Interviewer: The target is a TIGR02301 family protein from Bosea, with this sequence: MRLAIVIAFALASPALAQTQTQQNVMTHIARVVALSNKCAALKPNNMILGILMRQHGINLERQPYSDFVVGKGGEYAREIAPLDTAAACAMGRKLYGKAGEKVPDLLRD

The starting minibinder is: MSEAEELLDWAREEFEEEEEASEEALDFLDWLRIMLRRGQMSEEETIEGIKILREMFEEKLEEMRKKKKQ

Backbone model:
């Protein structure tokens, strides 16, 4: 055996595992929300986020999606907690603004 | 021009003619073009995005018809 890890991997793989693409999208959602909470001037782009979720089969009202987003959101919120509002706004615009380095236009002024 | 870009052009024209179409829908089509040209979205993903946008628009029209019947 690999102990519980091997057993859990075998049980989760066929039907319950999230794809890497789904996890990437949910990570961006979590970061966008965390940055918006620290920077009131930046609002999530609900149209783009909604279509991305539909496109990738993500339902944030259900497990395992809700747990993943909450976990990543808390993790990122702790990472950005030392930033003041100005720094959080600058980071939000840099990563997700109109020409955002990660994904453009997920956060709007 | 690629098939995805042709469909983006056609979809944009279609939505510009719709009275109920939102500026958000047109912005989304422009966003899909940006993502496609940056290589962050494949042609297949872009075409799927257009289909999803149309589905959401049809859902909005259905909701509006229900409210008008009240």
């Amino acid at each position: 055996m690999r102990l519980a890890i091997v057993i859990a991997f075998a049980l989760a793989s066929p039907a319950l595992a999230q794809t890497q693409t789904q996890q990437n999208v949910m990570t961006h959602i979590a970061r966008v929300v965390a940055l918006s909470n620290k920077c009131a001037a930046l609002k999530p782009n609900n149209m783009i986020l909604g279509i991305l979720m539909r496109q990738h089969g993500i339902n944030l009202e259900r497990q395992p999606y809700s747990d993943f987003v909450v976990g990543k959101g808390g993790e990122y919120a702790r990472e950005i907690a030392p930033l003041d509002t100005a720094a959080a706004c600058a980071m939000g615009r840099k990563l997700y603004g109109k020409a955002g380095e990660k994904v453009p236009d997920l956060l709007r002024d | 021009m690629s098939e995805a870009e042709e469909l983006l052009d056609w979809a944009r024209e279609e939505f510009e003619e719709e009275e109920e179409a939102s500026e958000e829908a047109l912005d989304f089509l422009d966003w899909l073009r940006i993502m496609l040209r940056r290589g962050q979205m494949s042609e297949e993903e872009t075409i799927e995005g257009i289909k999803i946008l149309r589905e959401m628009f049809e859902e909005k029209l259905e909701e509006m018809r229900k409210k008008k019947k009240q």

All structures and binding effects here come from computation, not measurement.

What does Trp10→Lys do to the binder in the first round?

Designer: Predicted binding is improved, so Lys10 joins the running best. The position lies in the binder's first helix, and neither side chain makes steady contact with the target. Lysine may suit the binder's own surface better, but the contacts don't explain the gain.

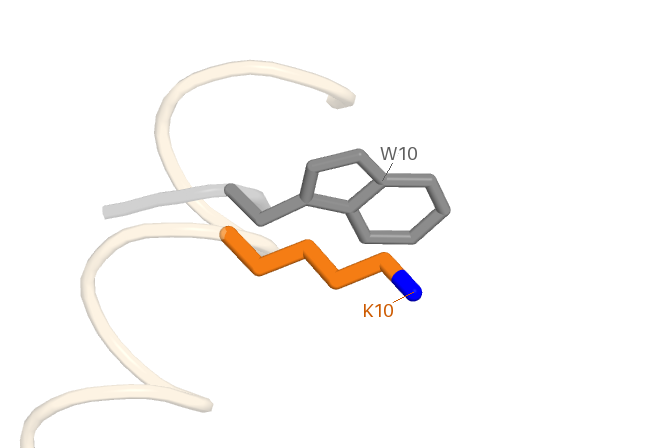
Trp10→Lys, with no target residue near enough to draw; close-ups show old side chains in gray, new ones in orange and target residues in blue. The close-ups each come from a single predicted structure, whose polar contacts are dashed; the description keeps to bonds found in a majority of the models.

Interviewer: What about Gln40→Ile/Glu45→Asn/Glu55→Asp?

Designer: Predicted binding is greatly reduced, and the binder has no reliable placement. In the running best, its loop residue Gln40 hydrogen-bonds to the backbone of target Lys102. In its third helix, the Glu45 backbone bonds to target Gln55, and Glu55 forms a salt bridge with target Arg54. Isoleucine's side chain cannot hydrogen-bond and aspartate has less reach, but this round cannot separate their effects.

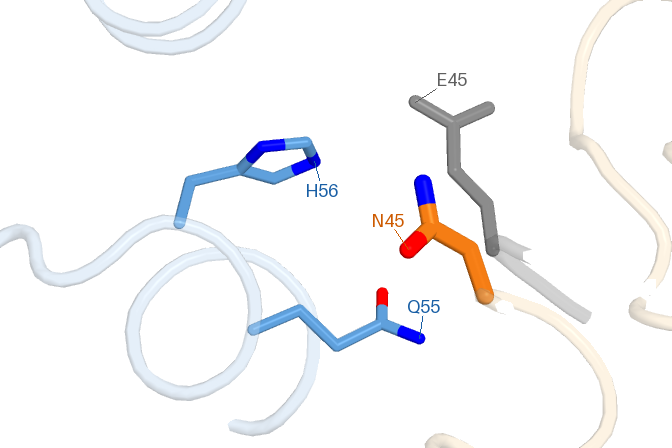
Glu45→Asn beside target Gln55 and His56.

Interviewer: And Glu48→Lys/Glu55→Pro/Glu59→Tyr, all in the third helix?

Designer: These leave predicted binding sharply reduced, with no trustworthy pose. Binder Glu48 rests against target Gln55, while binder Glu55 and Glu59 both pair with target Arg54. The variant removes both of that arginine's acidic partners, and proline tends to disrupt a helix. Either could contribute.

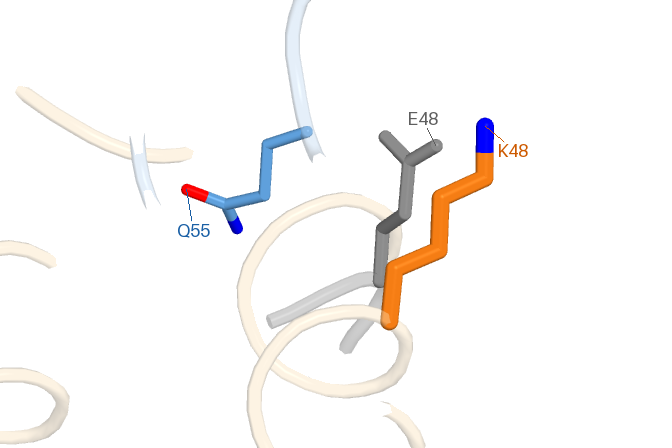
Glu48→Lys next to target Gln55.

Interviewer: How does Arg38→Lys/Glu48→Arg/Ile52→Arg fare?

Designer: Predicted binding is again much reduced, and the docking is uncertain. Arg38, in the binder's second helix, normally bonds to the backbone of target Gly100 and lies against target Pro104. Binder Glu48 touches target Gln55, and binder Ile52 fits against target Ile51, Arg54 and Gln55. Two new arginines near the target's Arg54 may be repelled, though no single substitution can be blamed.

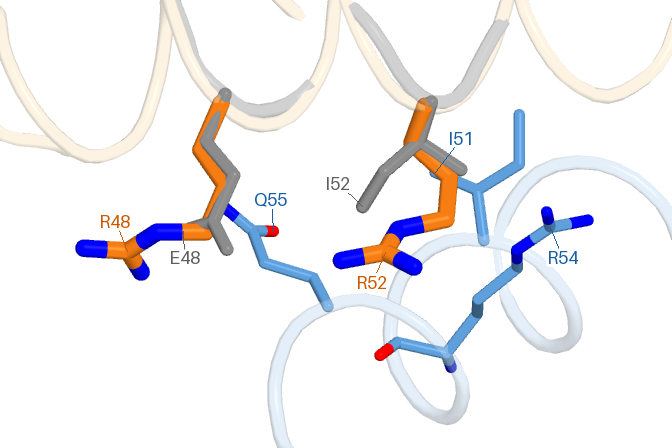
Ile52→Arg/Glu48→Arg, overlaid on the earlier design's pose, with target Ile51, Arg54 and Gln55.

Interviewer: What happens with Glu59→Lys by itself?

Designer: Predicted binding is strongly reduced. The salt bridge between binder Glu59 and target Arg54 gives way to two positive charges close together. With only one substitution involved, exchanging attraction for repulsion is the likely explanation.

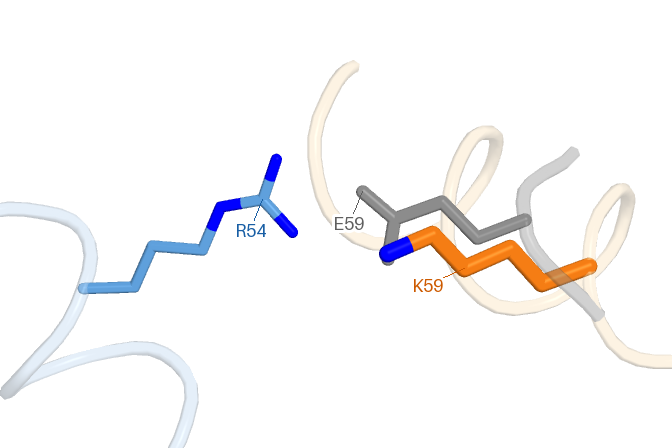
Glu59→Lys and target Arg54.

Interviewer: Where does Glu45→Met/Glu48→Arg/Met56→Glu lead?

Designer: To reduced predicted binding. Binder Met45 keeps the backbone bond to target Gln55 and adds packing against it and target His56. Binder Arg48 still touches that glutamine and now bonds to its backbone. Binder Glu56 stays against target Ile51 and gains a salt bridge to target Arg54. However, binder Glu59 loses its bridge to the arginine, and binder Trp31 loses contact with target Leu52. Those losses may outweigh the additions.

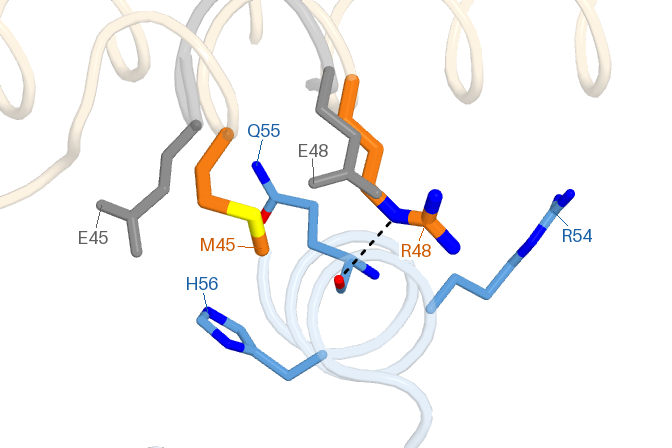
Glu45→Met/Glu48→Arg with target Arg54, Gln55 and His56.

Interviewer: What comes of Ala25→Met/Gly49→Gln/Ile52→Leu?

Designer: Predicted binding is heavily reduced, with no dependable arrangement of the complex. In the running best, Ala25 in the second helix just grazes target Met47, and Gly49 in the third brushes target Ile51 and Gln55. Larger side chains might crowd these spots, while leucine reshapes the packing that binder Ile52 provides. Their separate effects are unknown.

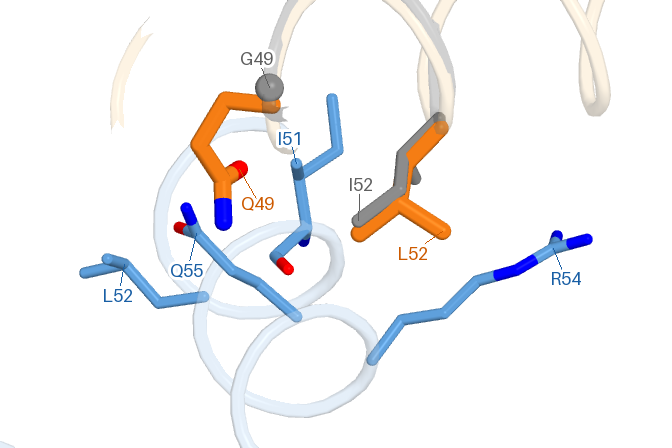
Ile52→Leu/Gly49→Gln, superimposed on the earlier design's pose, with target Ile51, Leu52, Arg54 and Gln55.

Interviewer: And Glu55→Asp on its own?

Designer: Predicted binding is essentially unchanged, so the running best keeps glutamate. The shorter aspartate hardly reaches target Arg54 and loses the salt bridge, while binder Glu48 switches from packing against target Gln55 to hydrogen-bonding with it. This bridge seems dispensable, and Asp55 alone is unlikely to explain round two.

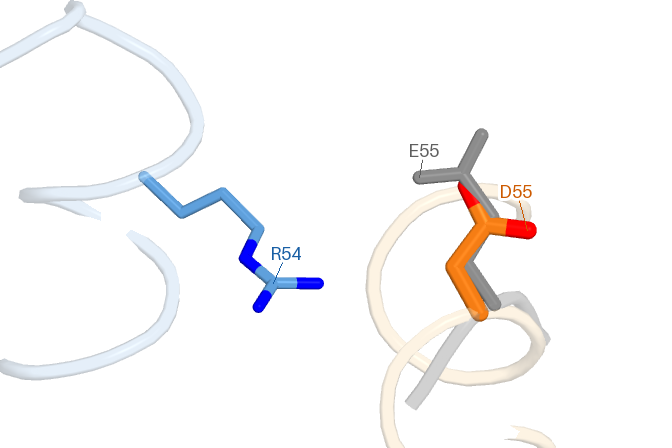
Glu55→Asp near target Arg54.

Interviewer: What is the result of Glu14→Arg/Asp27→Ser/Gln40→Glu?

Designer: Predicted binding is reduced by a wide margin. Binder position 14, in the first helix, has no lasting contact either way. Position 27, in the second, trades a faint touch on target Arg108 for one on target Asp105. Binder Glu40 loses the bond to the backbone of target Lys102, and binder Arg38 loses its bond to target Gly100. Glutamate lacks glutamine's hydrogen-bond donor, which may loosen the hold on this target loop, though that substitution isn't isolated.

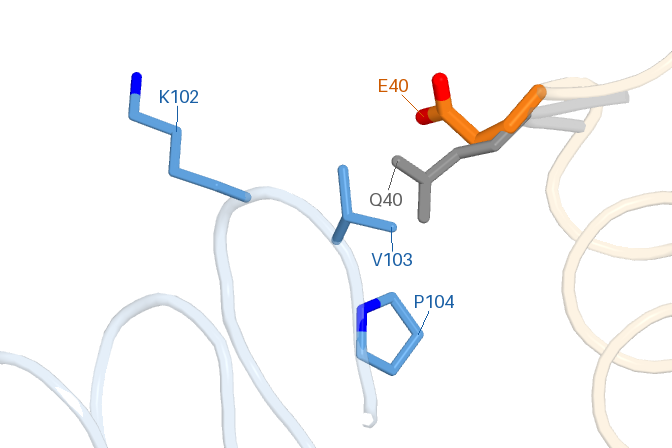
Gln40→Glu alongside target Lys102, Val103 and Pro104.

Interviewer: How about Glu20→His/Glu48→Ser/Ile52→Val?

Designer: This round improves predicted binding, and all three substitutions carry forward. Binder position 20, in a loop, makes no steady contact before or after. Binder Ser48 still meets target Gln55, and binder Val52 retains isoleucine's contacts with target Ile51, Arg54 and Gln55. Smaller side chains may let the helices settle together more comfortably, but the partners are the same and the credit cannot be divided.

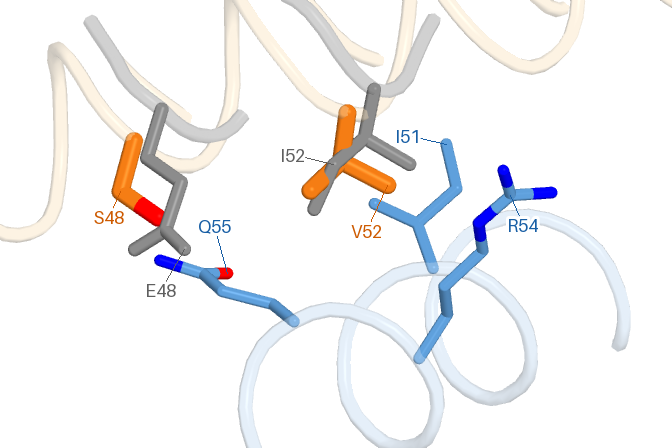
Ile52→Val/Glu48→Ser facing target Ile51, Arg54 and Gln55.

Interviewer: What follows from Ser22→Lys/Ile34→Val/Arg54→His in the binder?

Designer: Predicted binding is greatly reduced. Binder positions 22, in a loop, and 54, in the third helix, have no stable target contact in either form. Val34 in the second helix skims target Pro104, as isoleucine does. The contacts offer no explanation.

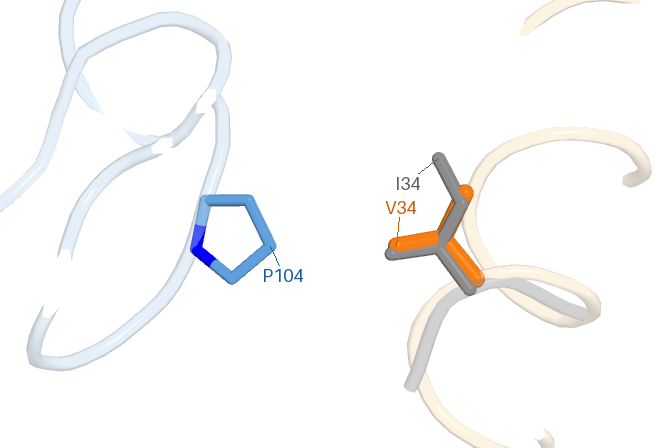
Ile34→Val beside target Pro104.

Interviewer: And from Asp27→Glu/Arg37→Lys/Gly49→Ala?

Designer: Predicted binding is improved, making this the running best. Binder Asp27 has no steady contact going into the round, whereas the longer Glu27 forms a salt bridge with target Arg108. Binder Trp31 also gains packing against target Pro104. Position 37 in the second helix stays out of contact, and Ala49, like glycine, only brushes target Ile51 and Gln55. The new bridge and alanine's preference for helices are both plausible contributors.

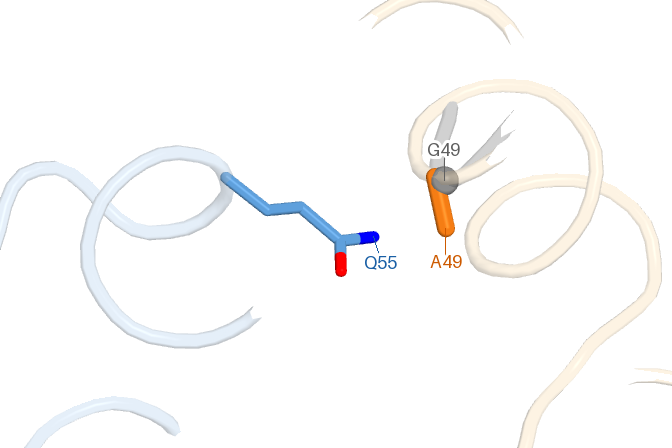
Gly49→Ala near target Gln55.

Interviewer: What does Thr46→Val do?

Designer: It leaves predicted binding about unchanged and isn't kept. Neither of these similarly shaped residues engages the target from this spot in the binder's third helix, so threonine's hydroxyl appears to matter little.

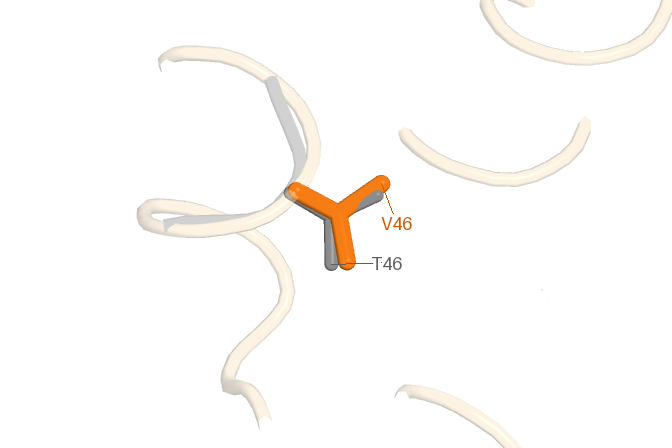
Thr46→Val, with no target residue close enough to show.

Interviewer: And Glu24→Ile, in the second helix?

Designer: Predicted binding is sharply reduced. Isoleucine lies against target Met47 just as glutamate does, and binder Phe28 gains contact with that methionine too. The contacts don't account for the drop, but they show that a hydrophobic neighbor doesn't guarantee a benefit from a hydrophobic substitution.

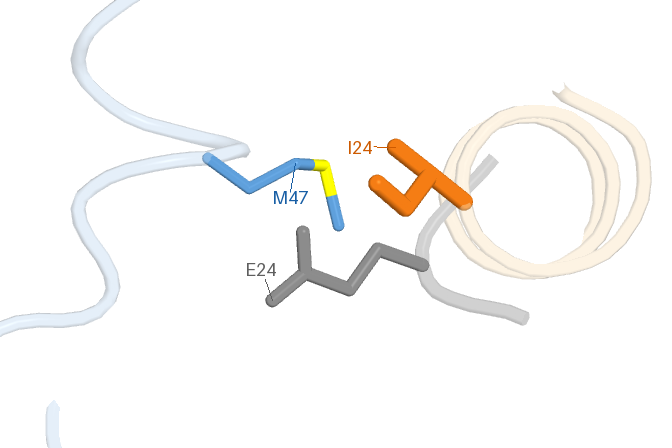
Glu24→Ile against target Met47.

Interviewer: How does the binder respond to Leu7→Ala/Ala21→Gly/Arg54→His?

Designer: Predicted binding is roughly unchanged, and the running best stands. These positions, in the first helix, a loop and the third helix, make no steady target contact before or after. Binder Arg38 loses a bond to the backbone of target Glu101, at little apparent cost. Binder His54 is tolerated here, which argues against it alone causing the drop in round eleven.

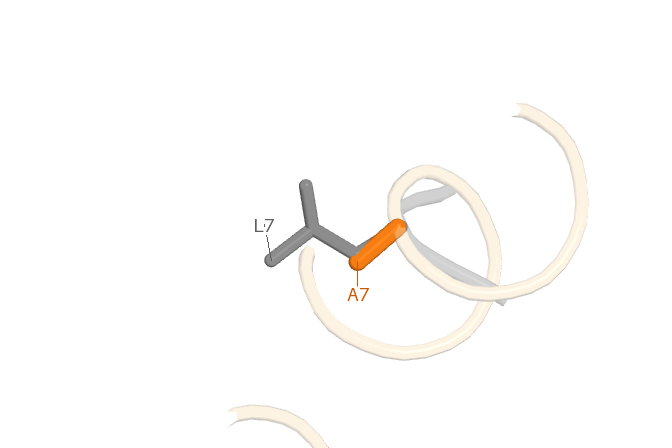
Leu7→Ala, with no target residue within drawing range.

Interviewer: What about Glu17→Lys/Ser22→Lys/Thr46→Val?

Designer: With these, predicted binding is reduced. None has a steady target contact before or after, yet binder Trp31 loses its packing against target Pro104. Val46 is neutral alone, which suggests an indirect effect of the lysines, in the first helix and the following loop. Lys22 also appears in round eleven, but is never tested singly.

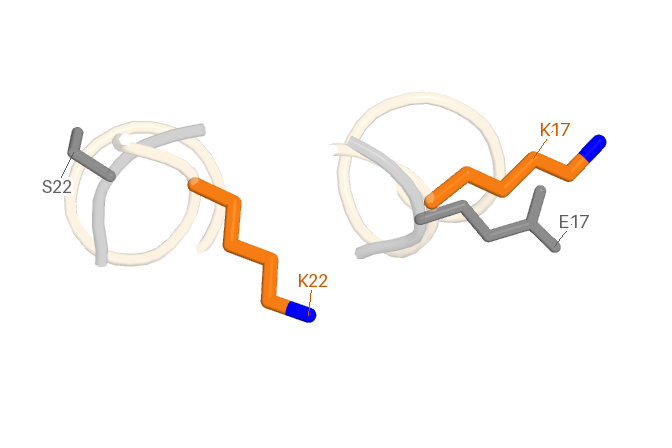
Glu17→Lys/Ser22→Lys, with no target residue nearby to draw.

Interviewer: Which design is best overall?

Designer: The one from round twelve, carrying Trp10→Lys/Glu20→His/Asp27→Glu/Arg37→Lys/Glu48→Ser/Gly49→Ala/Ile52→Val. Its predicted binding is greatly improved over the start, and its interface is modelled with confidence.

Its sequence is: MSEAEELLDKAREEFEEEEHASEEALEFLDWLRIMLKRGQMSEEETISAIKVLREMFEEKLEEMRKKKKQ

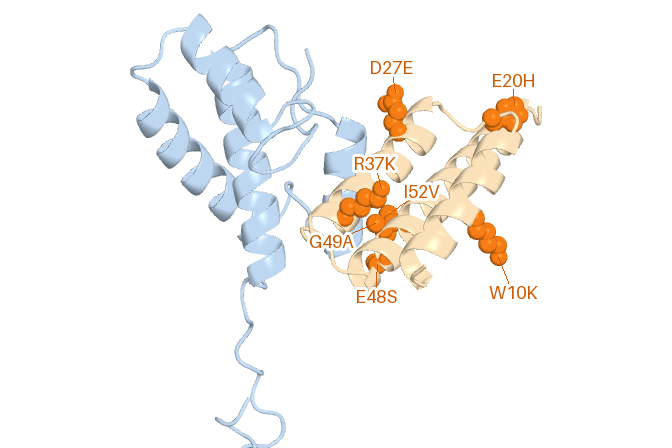
The whole final complex, with the target in pale blue, the binder in pale orange and side chains that differ from the start as orange spheres.

Interviewer: So what does this target want from a binder?

Designer: The predictions favor a hydrophobic center with polar anchors around it. Binder Phe28, Trp31, Met35, Val52 and Met56 together cover target Ile48, Ile51, Leu52, Val103 and Pro104, although Phe28, Trp31 and Met35 are never varied. Hydrogen-bond donors at binder Trp31, Arg38 and Gln40 suit the backbone of the target loop from Gly100 to Pro104.

They also favor acids facing the target's arginines: binder Glu59 at Arg54 most clearly, and probably Glu27 at Arg108, while binder Glu55 can be shortened. Near target Gln55, the compact binder set of Ser48, Ala49 and Val52 does well, and binder position 24 prefers glutamate to isoleucine.

The predictions argue most directly against a positive charge at binder position 59. More tentatively, they discourage bulk at binder positions 25, 49 and 52, replacing Gln40, and lysine at 22.